Interviewer: The target is a DUF3090 family protein from Chloroflexota, or possibly one domain of it: MNNYYVRNIENIECVSIGSPGNRTFFLSLTNFNKVQEETRNESKIKIWLEKEQLVSLYLLLKSPEETQDKIEDNFIENFGVFNLEVKGTDFSLDSDSKTCKLIFLSEEINEENILIKIYIYLDKLQAENLGDKIIKVCESGRKKCPLCHLPKNLDGTCDGSPCFKKNGHINLN

The starting design is an 83-residue minibinder: QSDEERRLRRFFRALRRFLRKNKDQFKSMEDLFDFILFILSLLFDDDDDEDFPYEDMPGMFSEDFPFDPEDFSIEDLLFLIDN

Computed backbone of the complex, before any changes:
Amino acid sequence: MNNYYVRNIENIECVSIGSPGNRTFFLSLTNFNKVQEETRNESKIKIWLEKEQLVSLYLLLKSPEETQDKIEDNFIENFGVFNLEVKGTDFSLDSDSKTCKLIFLSEEINEENILIKIYIYLDKLQAENLGDKIIKVCESGRKKCPLCHLPKNLDGTCDGSPCFKKNGHINLN
Amino acid sequence: QSDEERRLRRFFRALRRFLRKNKDQFKSMEDLFDFILFILSLLFDDDDDEDFPYEDMPGMFSEDFPFDPEDFSIEDLLFLIDN
């Protein structure tokens, strides 16, 4: 088991590749573990996830479990510039009043026997922004309305006809 | 398949936890169902149209479940999602 720690992240993105019906997804973390206010570094993590894992993560990010204990960072001085590409197998999220600790269990993309654990430390704003990016990416493209089975537009209208879409979305922000 | 089942089970667990913690943000059972349907629709927008796994859904989406939205509390819904 190889453990990696990620702090001071500048960029977190959710990315989809492909066309509707055939999209694959990953989280991209770049420019983290910076030392001495350098403008940027070459650090990069790509975590491949299935869509149901992304929606699960969104739900956790929008309503994190608060732990009774403070999230203490027992940093071993191994801030480092590293590159990883992994397939996420599981994840968990713990938070206190200021920090969200996101933990991915994963496998190296080319060798499934190489287990990688990634600890990601976010503040509350970063966690909220990541959740918003995830849901925006997951809902992009043409969707089918579960009620009328017509393609659904991003504004909630169904392609070709009005729908009984008052049962659509609510604001949870 | 077993991986798919595991991911779906974890998804429904996350959904139940979210609904339980945020039940006061739903103004009616209709708003609650709208949210659930929206979240579920995200899982199928990349599929080729049909295969929402209704057999794997909580019992509240079963055709055999006698459901009346006006008589249904959010606690009852969370119980069904668990089972």
């Amino acid at each position: 088991m190889n453990n990696y720690y990620v702090r001071n992240i500048e960029n977190i993105e959710c990315v989809s590749i492909g066309s509707p019906g055939n999209r694959t997804f990953f989280l991209s973390l770049t420019n983290f573990n910076k030392v001495q206010e350098e403008t940027r570094n070459e650090s990069k993590i790509k975590i491949w996830l299935e869509k149901e894992q992304l929606v699960s993560l969104y739900l956790l990010l929008k309503s994190p479990e608060e732990t009774q204990d403070k999230i203490e960072d027992n940093f071993i001085e191994n801030f480092g510039v590293f590159n990883l590409e992994v397939k996420g197998t599981d994840f968990s999220l713990d938070s206190d009043s200021k920090t969200c600790k996101l933990i991915f269990l994963s496998e190296e993309i080319n060798e499934e026997n190489i287990l990688i654990k990634i600890y990601i430390y976010l503040d509350k704003l970063q966690a909220e922004n990541l959740g918003d990016k995830i849901i925006k990416v997951c809902e992009s493209g043409r969707k089918k309305c579960p009620l009328c089975h017509l393609p659904k537009n991003l504004d909630g209208t169904c392609d070709g006809s009005p729908c009984f879409k008052k049962n659509g979305h609510i604001n949870l922000n | 398949q077993s991986d798919e089942e595991r991911r779906l089970r974890r998804f429904f667990r996350a959904l139940r936890r979210f609904l339980r913690k945020n039940k006061d943000q739903f103004k009616s059972m209709e708003d609650l169902f709208d949210f659930i349907l929206f979240i579920l629709s995200l899982l199928f927008d990349d599929d080729d149209d049909e295969d929402f796994p209704y057999e794997d859904m909580p019992g509240m989406f079963s055709e055999d479940f006698p459901f009346d939205p006006e008589d249904f509390s959010i606690e009852d819904l969370l119980f069904l999602i668990d089972n």

Where does it sit?

Designer: All the structures and outcomes here are computed, and none has been measured. Two binder helices lie against the target's helical stretch from Lys51 to Leu60, with the second also reaching its Ile135 and Glu139. Around this largely hydrophobic patch, the target offers acids at Glu52, Glu65 and Asp90, and bases at Arg23 and Lys51.

Interviewer: The first candidate edits the binder's Phe18 to Val, Lys21 to Glu, Glu30 to Arg and Ile39 to Leu. Phe18 rests on the target's Leu59 and Ser63, Lys21 hydrogen-bonds to its backbone at Ser63 and Pro64, and Ile39 meets its Tyr58. Glu30 has no lasting contact. Tighter, looser or the same?

Designer: Much looser, by prediction, with no reliable placement on the target. Valine offers less surface, and Glu21 cannot donate lysine's hydrogen bonds. Either could contribute.

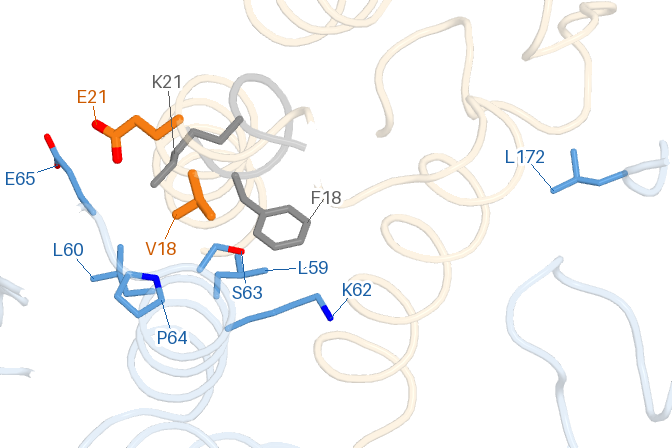
Phe18 to Val and Lys21 to Glu near the target's Leu59, Ser63 and Pro64, with old side chains gray, new ones orange and target residues blue. The close-ups each come from a single predicted structure, whose polar contacts are dashed; the discussion ignores those that don't recur across predictions.

Interviewer: Next come Arg6 to Phe, Phe18 to Gly, Phe26 to Met and Glu30 to Tyr. Arg6 hydrogen-bonds to the target's Thr89 backbone, Phe18 covers its Leu59 and Ser63, and the others make no regular contact. True or false: this outperforms the working design.

Designer: False, it is predicted to underperform badly, and its position is uncertain. Glycine removes the ring and tends to weaken helices, although the other edits may share the blame.

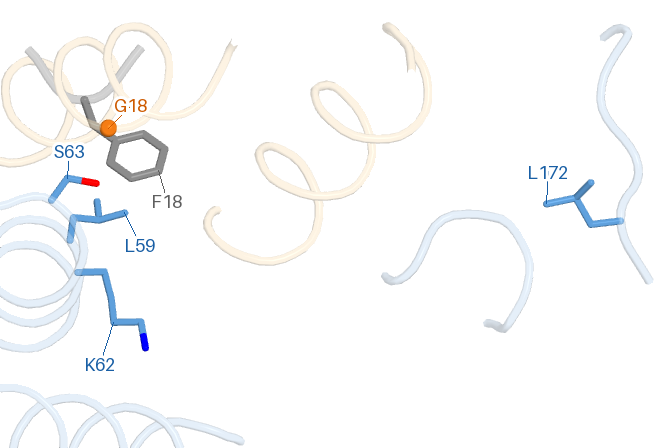
Phe18 to Gly beside the target's Leu59, Lys62 and Ser63.

Interviewer: Take Arg17 to Gly, Asn22 to His, Asp31 to Ala and Ser41 to Asn. Arg17 forms a salt bridge with the target's Glu65, Asn22 hydrogen-bonds to its Ser63, and the other two have no steady partner. Positive, negative or null for affinity?

Designer: Strongly negative in the prediction. The binder shifts, and His22 keeps the bond to Ser63, but Gly17 loses Glu65. That missing charge pair is a plausible cause.

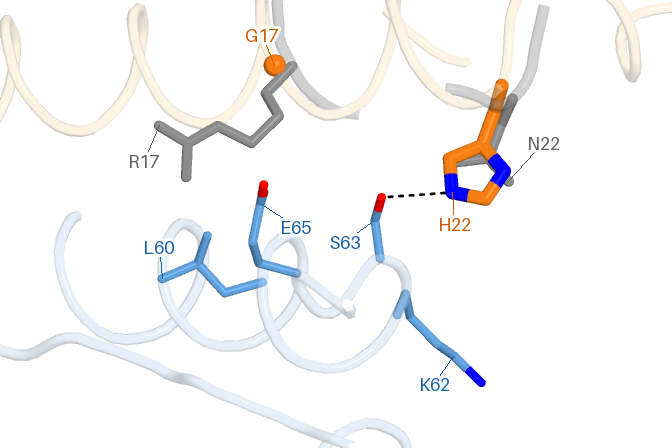
Asn22 to His and Arg17 to Gly near the target's Ser63 and Glu65.

Interviewer: Consider Glu30 to Tyr, Leu37 to Tyr, Leu42 to Tyr and Asp46 to Lys. The first two have no stable contacts. Leu42 sits against the target's Val55, Ile135 and Glu139, with a backbone hydrogen bond to its Lys51. Asp46 touches the target's Gly21 and pairs with its Arg23 and Lys51. Would the binder hold more firmly?

Designer: No, far less firmly in the model, which finds no convincing arrangement. Tyrosine may crowd leucine's space, and Lys46 would bring positive charge toward positive partners.

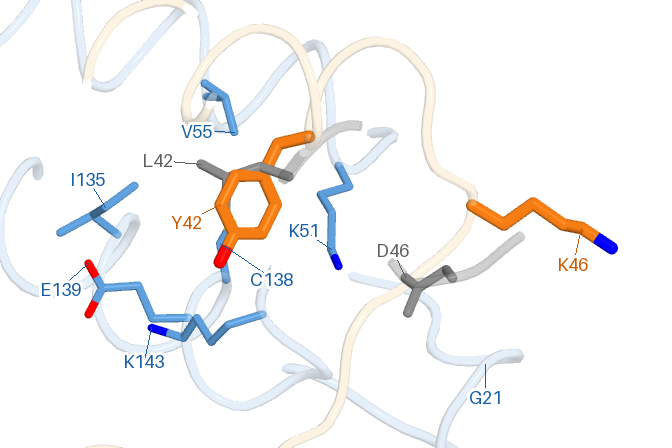
Leu42 to Tyr and Asp46 to Lys near the target's Lys51, Val55 and Ile135.

Interviewer: Asn83 to Gln changes the binder's last residue, which has no steady target contact. I claim it binds better. Agree or disagree?

Designer: Disagree, predicted binding is about equal. Gln83 stays off the target too. The binder shifts and its Lys21 gains a salt bridge to the target's Glu65, without evident benefit. The starting sequence remains the working design.

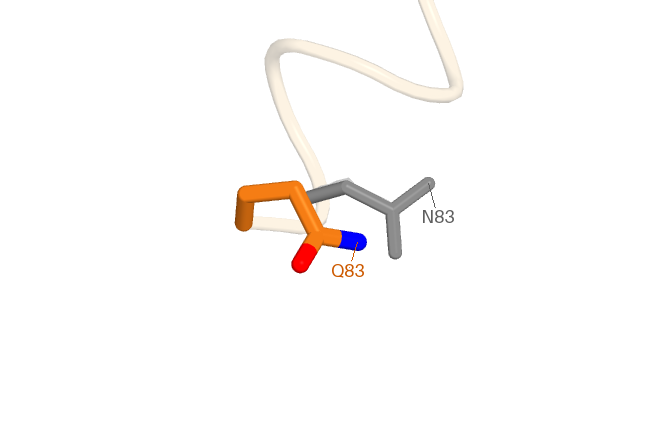
Asn83 to Gln, with no target residue close enough to draw.

Interviewer: Ala14 to Ile is in the first helix, where the alanine touches the target's Ser56. What is the verdict?

Designer: Tighter, as predicted, and this becomes the working design. With a shift in the binder's position, Ile14 keeps Ser56 and also reaches the target's Leu59 and Leu60. It probably covers hydrophobic surface that alanine is too short to reach.

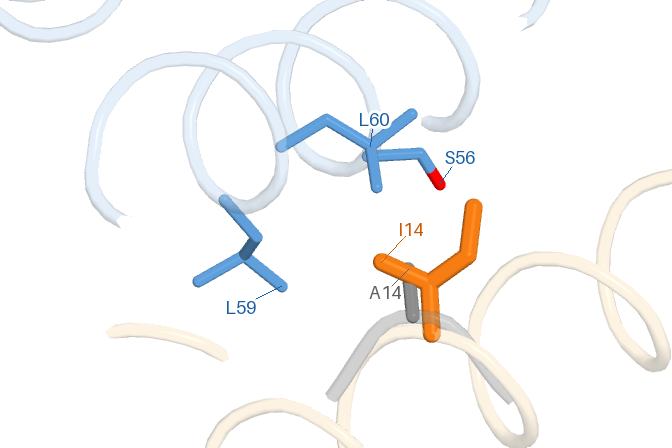
Ala14 to Ile beside the target's Ser56, Leu59 and Leu60.

Interviewer: Now Leu8 to Phe, where the leucine lies against the target's Glu52. True or false: it beats the working design.

Designer: False, the two are predicted to tie, so Leu8 stays. The binder moves, but Phe8 still meets only Glu52. A larger hydrophobic group seems to gain little beside an acid.

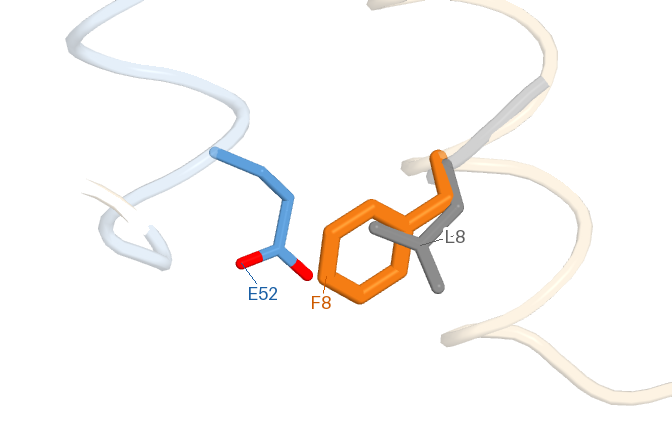
Leu8 to Phe next to the target's Glu52.

Interviewer: How would you rate Leu37 to Asn, at a second-helix position with no persistent target contact?

Designer: Null for predicted affinity, and it is not kept. Despite some repositioning, Asn37 finds no partner either, which likely explains why a polar residue is tolerated.

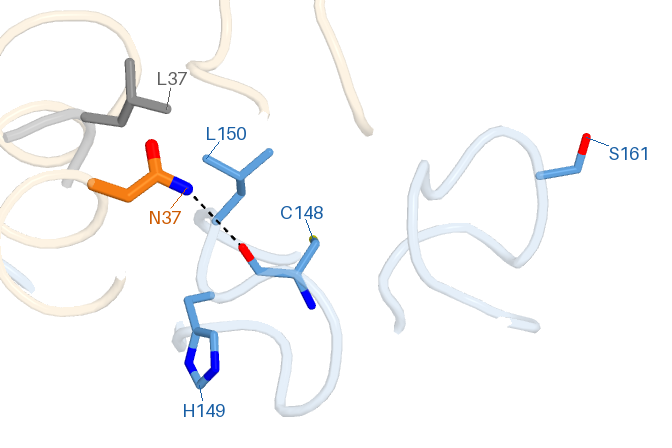
Leu37 to Asn, with the target's Cys148, His149 and Leu150.

Interviewer: Suppose we make Phe18 to Ile, Asp48 to Gln, Asp49 to His and Asp51 to Leu. Phe18 now touches the target's Leu59, Lys62 and Ser63. Of those loop aspartates, only Asp48 even grazes the target, at Gly21. A firmer hold?

Designer: No, a much weaker one is expected. The binder shifts, Ile18 keeps Leu59 and Ser63 but misses Lys62, and the new loop residues make no steady contact. Losing the ring may matter, as may stripping negative charge from the loop.

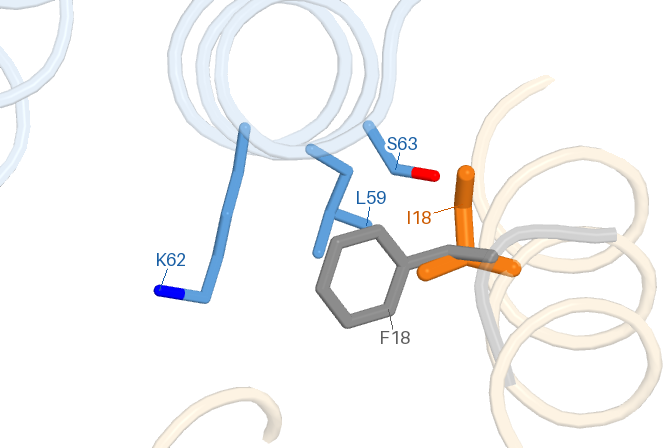
Phe18 to Ile against the target's Leu59, Lys62 and Ser63.

Interviewer: Arg7 to Lys alters a residue that lies across the target's Glu50, Glu52 and Gln53, with a salt bridge to Glu52. Would you agree that it binds better?

Designer: I disagree, it is predicted to bind far worse. Lys7 only brushes Glu50 and Glu52, and the salt bridge disappears. As the binder shifts, its Arg10 also stops resting against the target's Asp90. Charge alone appears insufficient here: arginine's longer reach and broad, flat tip probably suit this acidic patch.

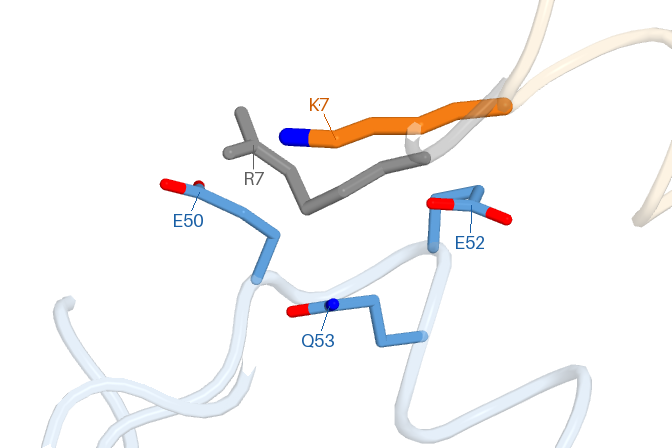
Arg7 to Lys near the target's Glu50, Glu52 and Gln53.

Interviewer: Next are Lys21 to Arg, Ile36 to His, Leu43 to Val and Asp47 to Glu. Lys21 hydrogen-bonds to the target's Pro64 backbone, Leu43 touches its Glu52 and Val55, and Asp47 skims its Gly21. Ile36 has no regular partner. Tighter, looser or the same?

Designer: The prediction is tighter, and all four edits enter the working design. The binder shifts. Arg21 hydrogen-bonds to the target's Ser63 side chain and its backbone at Ser63 and Pro64, and leans on its Glu65. Glu47 meets the target's Pro20 and Gly21 and forms a salt bridge with its Arg23. Val43 keeps leucine's partners, while His36 has none. Longer polar side chains may secure both edges of the site, but no edit can be credited alone.

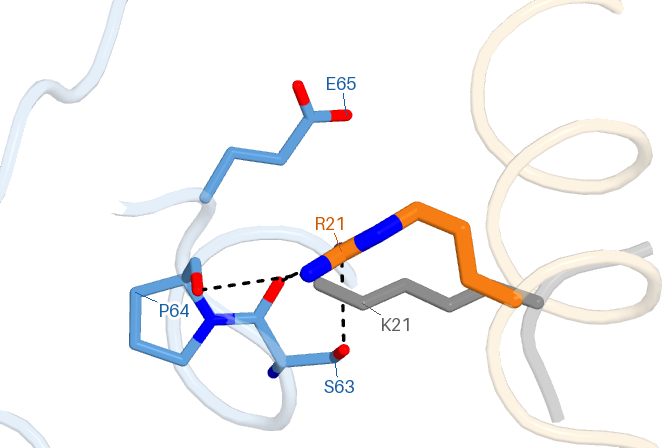
Lys21 to Arg beside the target's Ser63, Pro64 and Glu65.

Interviewer: Try Arg10 to Asp, Phe11 to Tyr, Arg21 to Tyr and Asp51 to Asn. Arg10 pairs with the target's Asp90 and hydrogen-bonds to its Phe91 backbone. Phe11 covers its Val55, Arg21 holds its Ser63 loop, and Asp51 has no steady contact. True or false: this does better.

Designer: False, it is predicted to underperform. Asp10 puts acid beside acid at Asp90, and Tyr21 lets go of the loop. In the shifted complex, Tyr11 adds the target's Glu52 and Leu37 reaches its Leu147, apparently too little to compensate.

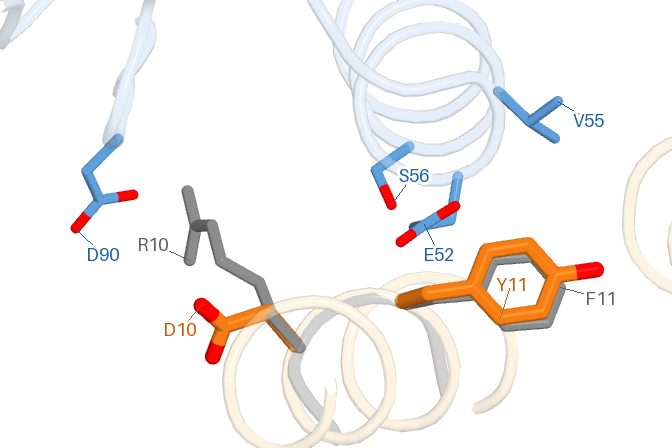
Phe11 to Tyr and Arg10 to Asp near the target's Glu52, Val55 and Asp90.

Interviewer: Rate Leu8 to Gln, Ile14 to Met, Ile39 to Lys and Leu42 to Phe. On the target, Leu8 touches Glu52; Ile14 covers Ser56, Leu59 and Leu60; Ile39 meets Val55 and Tyr58; and Leu42 contacts Lys51, Val55, Ile135 and Glu139.

Designer: Strongly negative for predicted affinity, with no dependable binding position. Lys39 would put charge on hydrophobic surface, while Met14 and Phe42 might fit poorly.

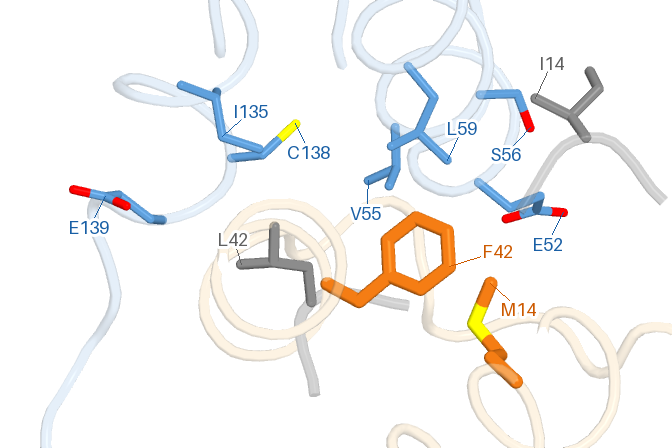
Leu42 to Phe and Ile14 to Met, overlaid on the working design's pose near the target's Val55, Leu59 and Ile135.

Interviewer: Gln25 to Asn shortens a first-helix residue that makes no lasting target contact. Would the binder grip more firmly?

Designer: No, about as firmly as before in the model. Asn25 also stays clear, so the interface presumably feels little difference. Gln25 is retained.

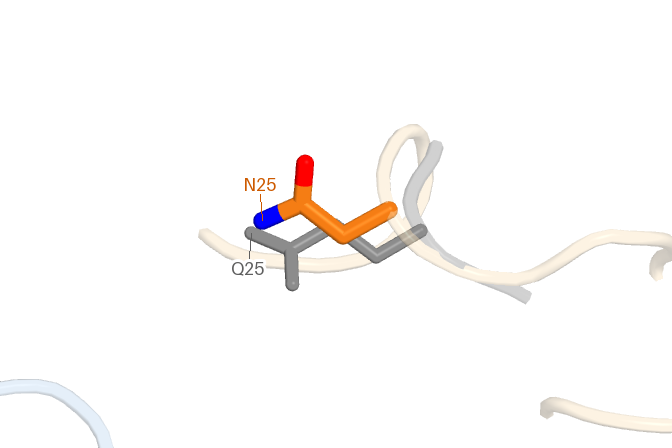
Gln25 to Asn, with no target residue near enough to show.

Interviewer: Take Phe11 to Lys, Ile14 to Leu, Arg21 to Lys and Glu47 to Gln. Phe11 and Ile14 cover the target's Val55, Ser56, Leu59 and Leu60 between them, Arg21 bonds to its Ser63 loop, and Glu47 pairs with its Arg23. I claim a better binder. Agree?

Designer: Disagree, the prediction is far worse and gives no trustworthy placement. Lys11 would set a charge against Val55, and neutral Gln47 cannot form a salt bridge. The subtler edits cannot be judged separately.

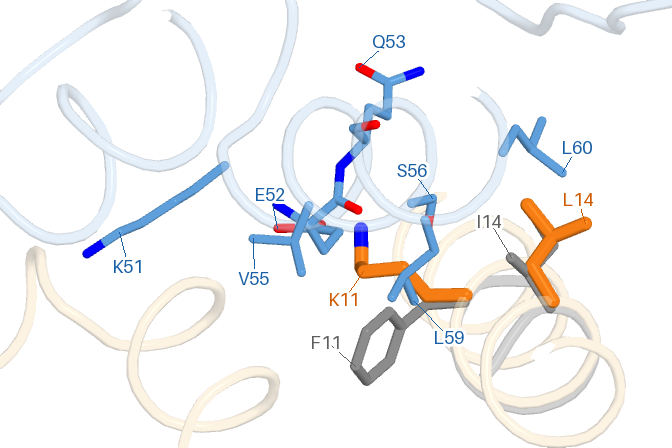
Ile14 to Leu and Phe11 to Lys, overlaid on the working design's pose near the target's Val55, Leu59 and Leu60.

Interviewer: What is your verdict on Ile14 to Val, Phe35 to Arg, Ile39 to Arg and Asp45 to Ile? Ile14 spans the target's Ser56, Leu59 and Leu60, Phe35 touches its Leu59, Ile39 meets its Val55 and Tyr58, and Asp45 grazes its Lys51.

Designer: Much looser, as computed, and where it would sit is unclear. Burying arginines in the hydrophobic center is a likely problem, and valine may cover less than isoleucine.

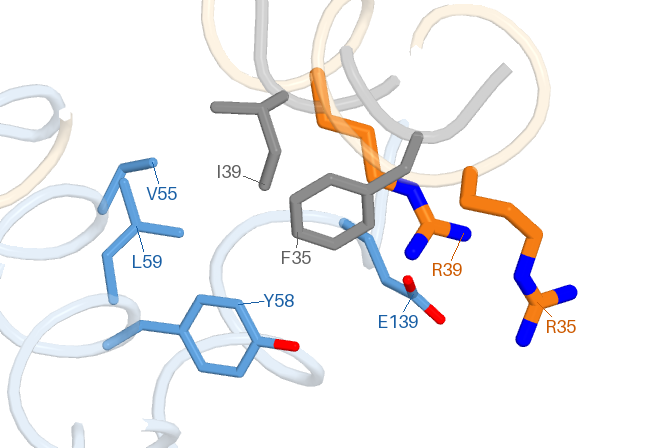
Ile39 to Arg and Phe35 to Arg, overlaid on the working design's pose near the target's Val55, Tyr58 and Leu59.

Interviewer: Consider Arg17 to Lys, Phe35 to Met, Leu42 to Ser and Asp46 to Glu. Arg17 pairs with the target's Glu65, Phe35 rests on its Leu59, Leu42 contacts its Lys51, Val55, Ile135 and Glu139, and Asp46 now just brushes its Lys144. True or false: this outperforms the working design.

Designer: False, it is predicted to fall far short. Lys17 keeps the salt bridge, but Met35 and Glu46 have no steady partners, and Ser42 only skims the target's Lys51, Glu52 and Val55. The binder shifts and its Ile39 loses Val55. New contacts with the target's Ser56, Pro146 and Lys166 seem unable to replace the lost hydrophobic packing.

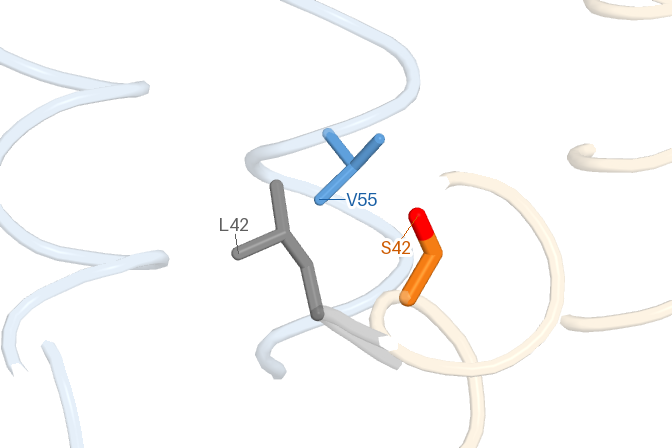
Leu42 to Ser beside the target's Val55.

Interviewer: Which design comes out best overall?

Designer: The one carrying Ala14 to Ile, Lys21 to Arg, Ile36 to His, Leu43 to Val and Asp47 to Glu. It is predicted to bind better than the start, with a confidently modelled interface: QSDEERRLRRFFRILRRFLRRNKDQFKSMEDLFDFHLFILSLVFDDEDDEDFPYEDMPGMFSEDFPFDPEDFSIEDLLFLIDN

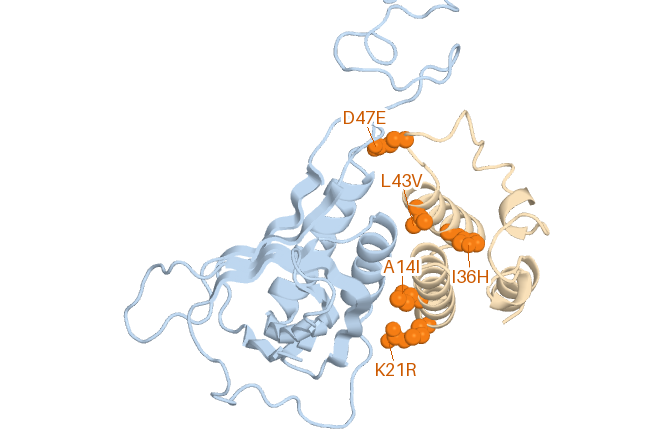
The final complex, with the target pale blue, the binder pale orange and side chains differing from the start as orange spheres.

Interviewer: What does this target want from a binder?

Designer: The predictions favor a hydrophobic center over the target's Val55, Tyr58, Leu59, Leu60 and Ile135, supplied by the binder's Phe11, Ile14, Leu15, Phe18, Phe35, Phe38, Ile39, Leu42 and Val43. Around it, they favor arginines at binder positions 7, 10 and 17 facing the target's Glu52, Asp90 and Glu65. Hydrogen-bond donors at 21 and 22 suit its Ser63 loop, and glutamate at 47 suits its Arg23.

Single edits give the clearest evidence: isoleucine over alanine at 14, arginine over lysine at 7, and little effect from the swaps at 8, 25, 37 and 83. Grouped edits argue more tentatively against putting charge in the center, shrinking Phe18, resizing Leu42, placing glycine in the first helix, or facing the target's charges with like ones.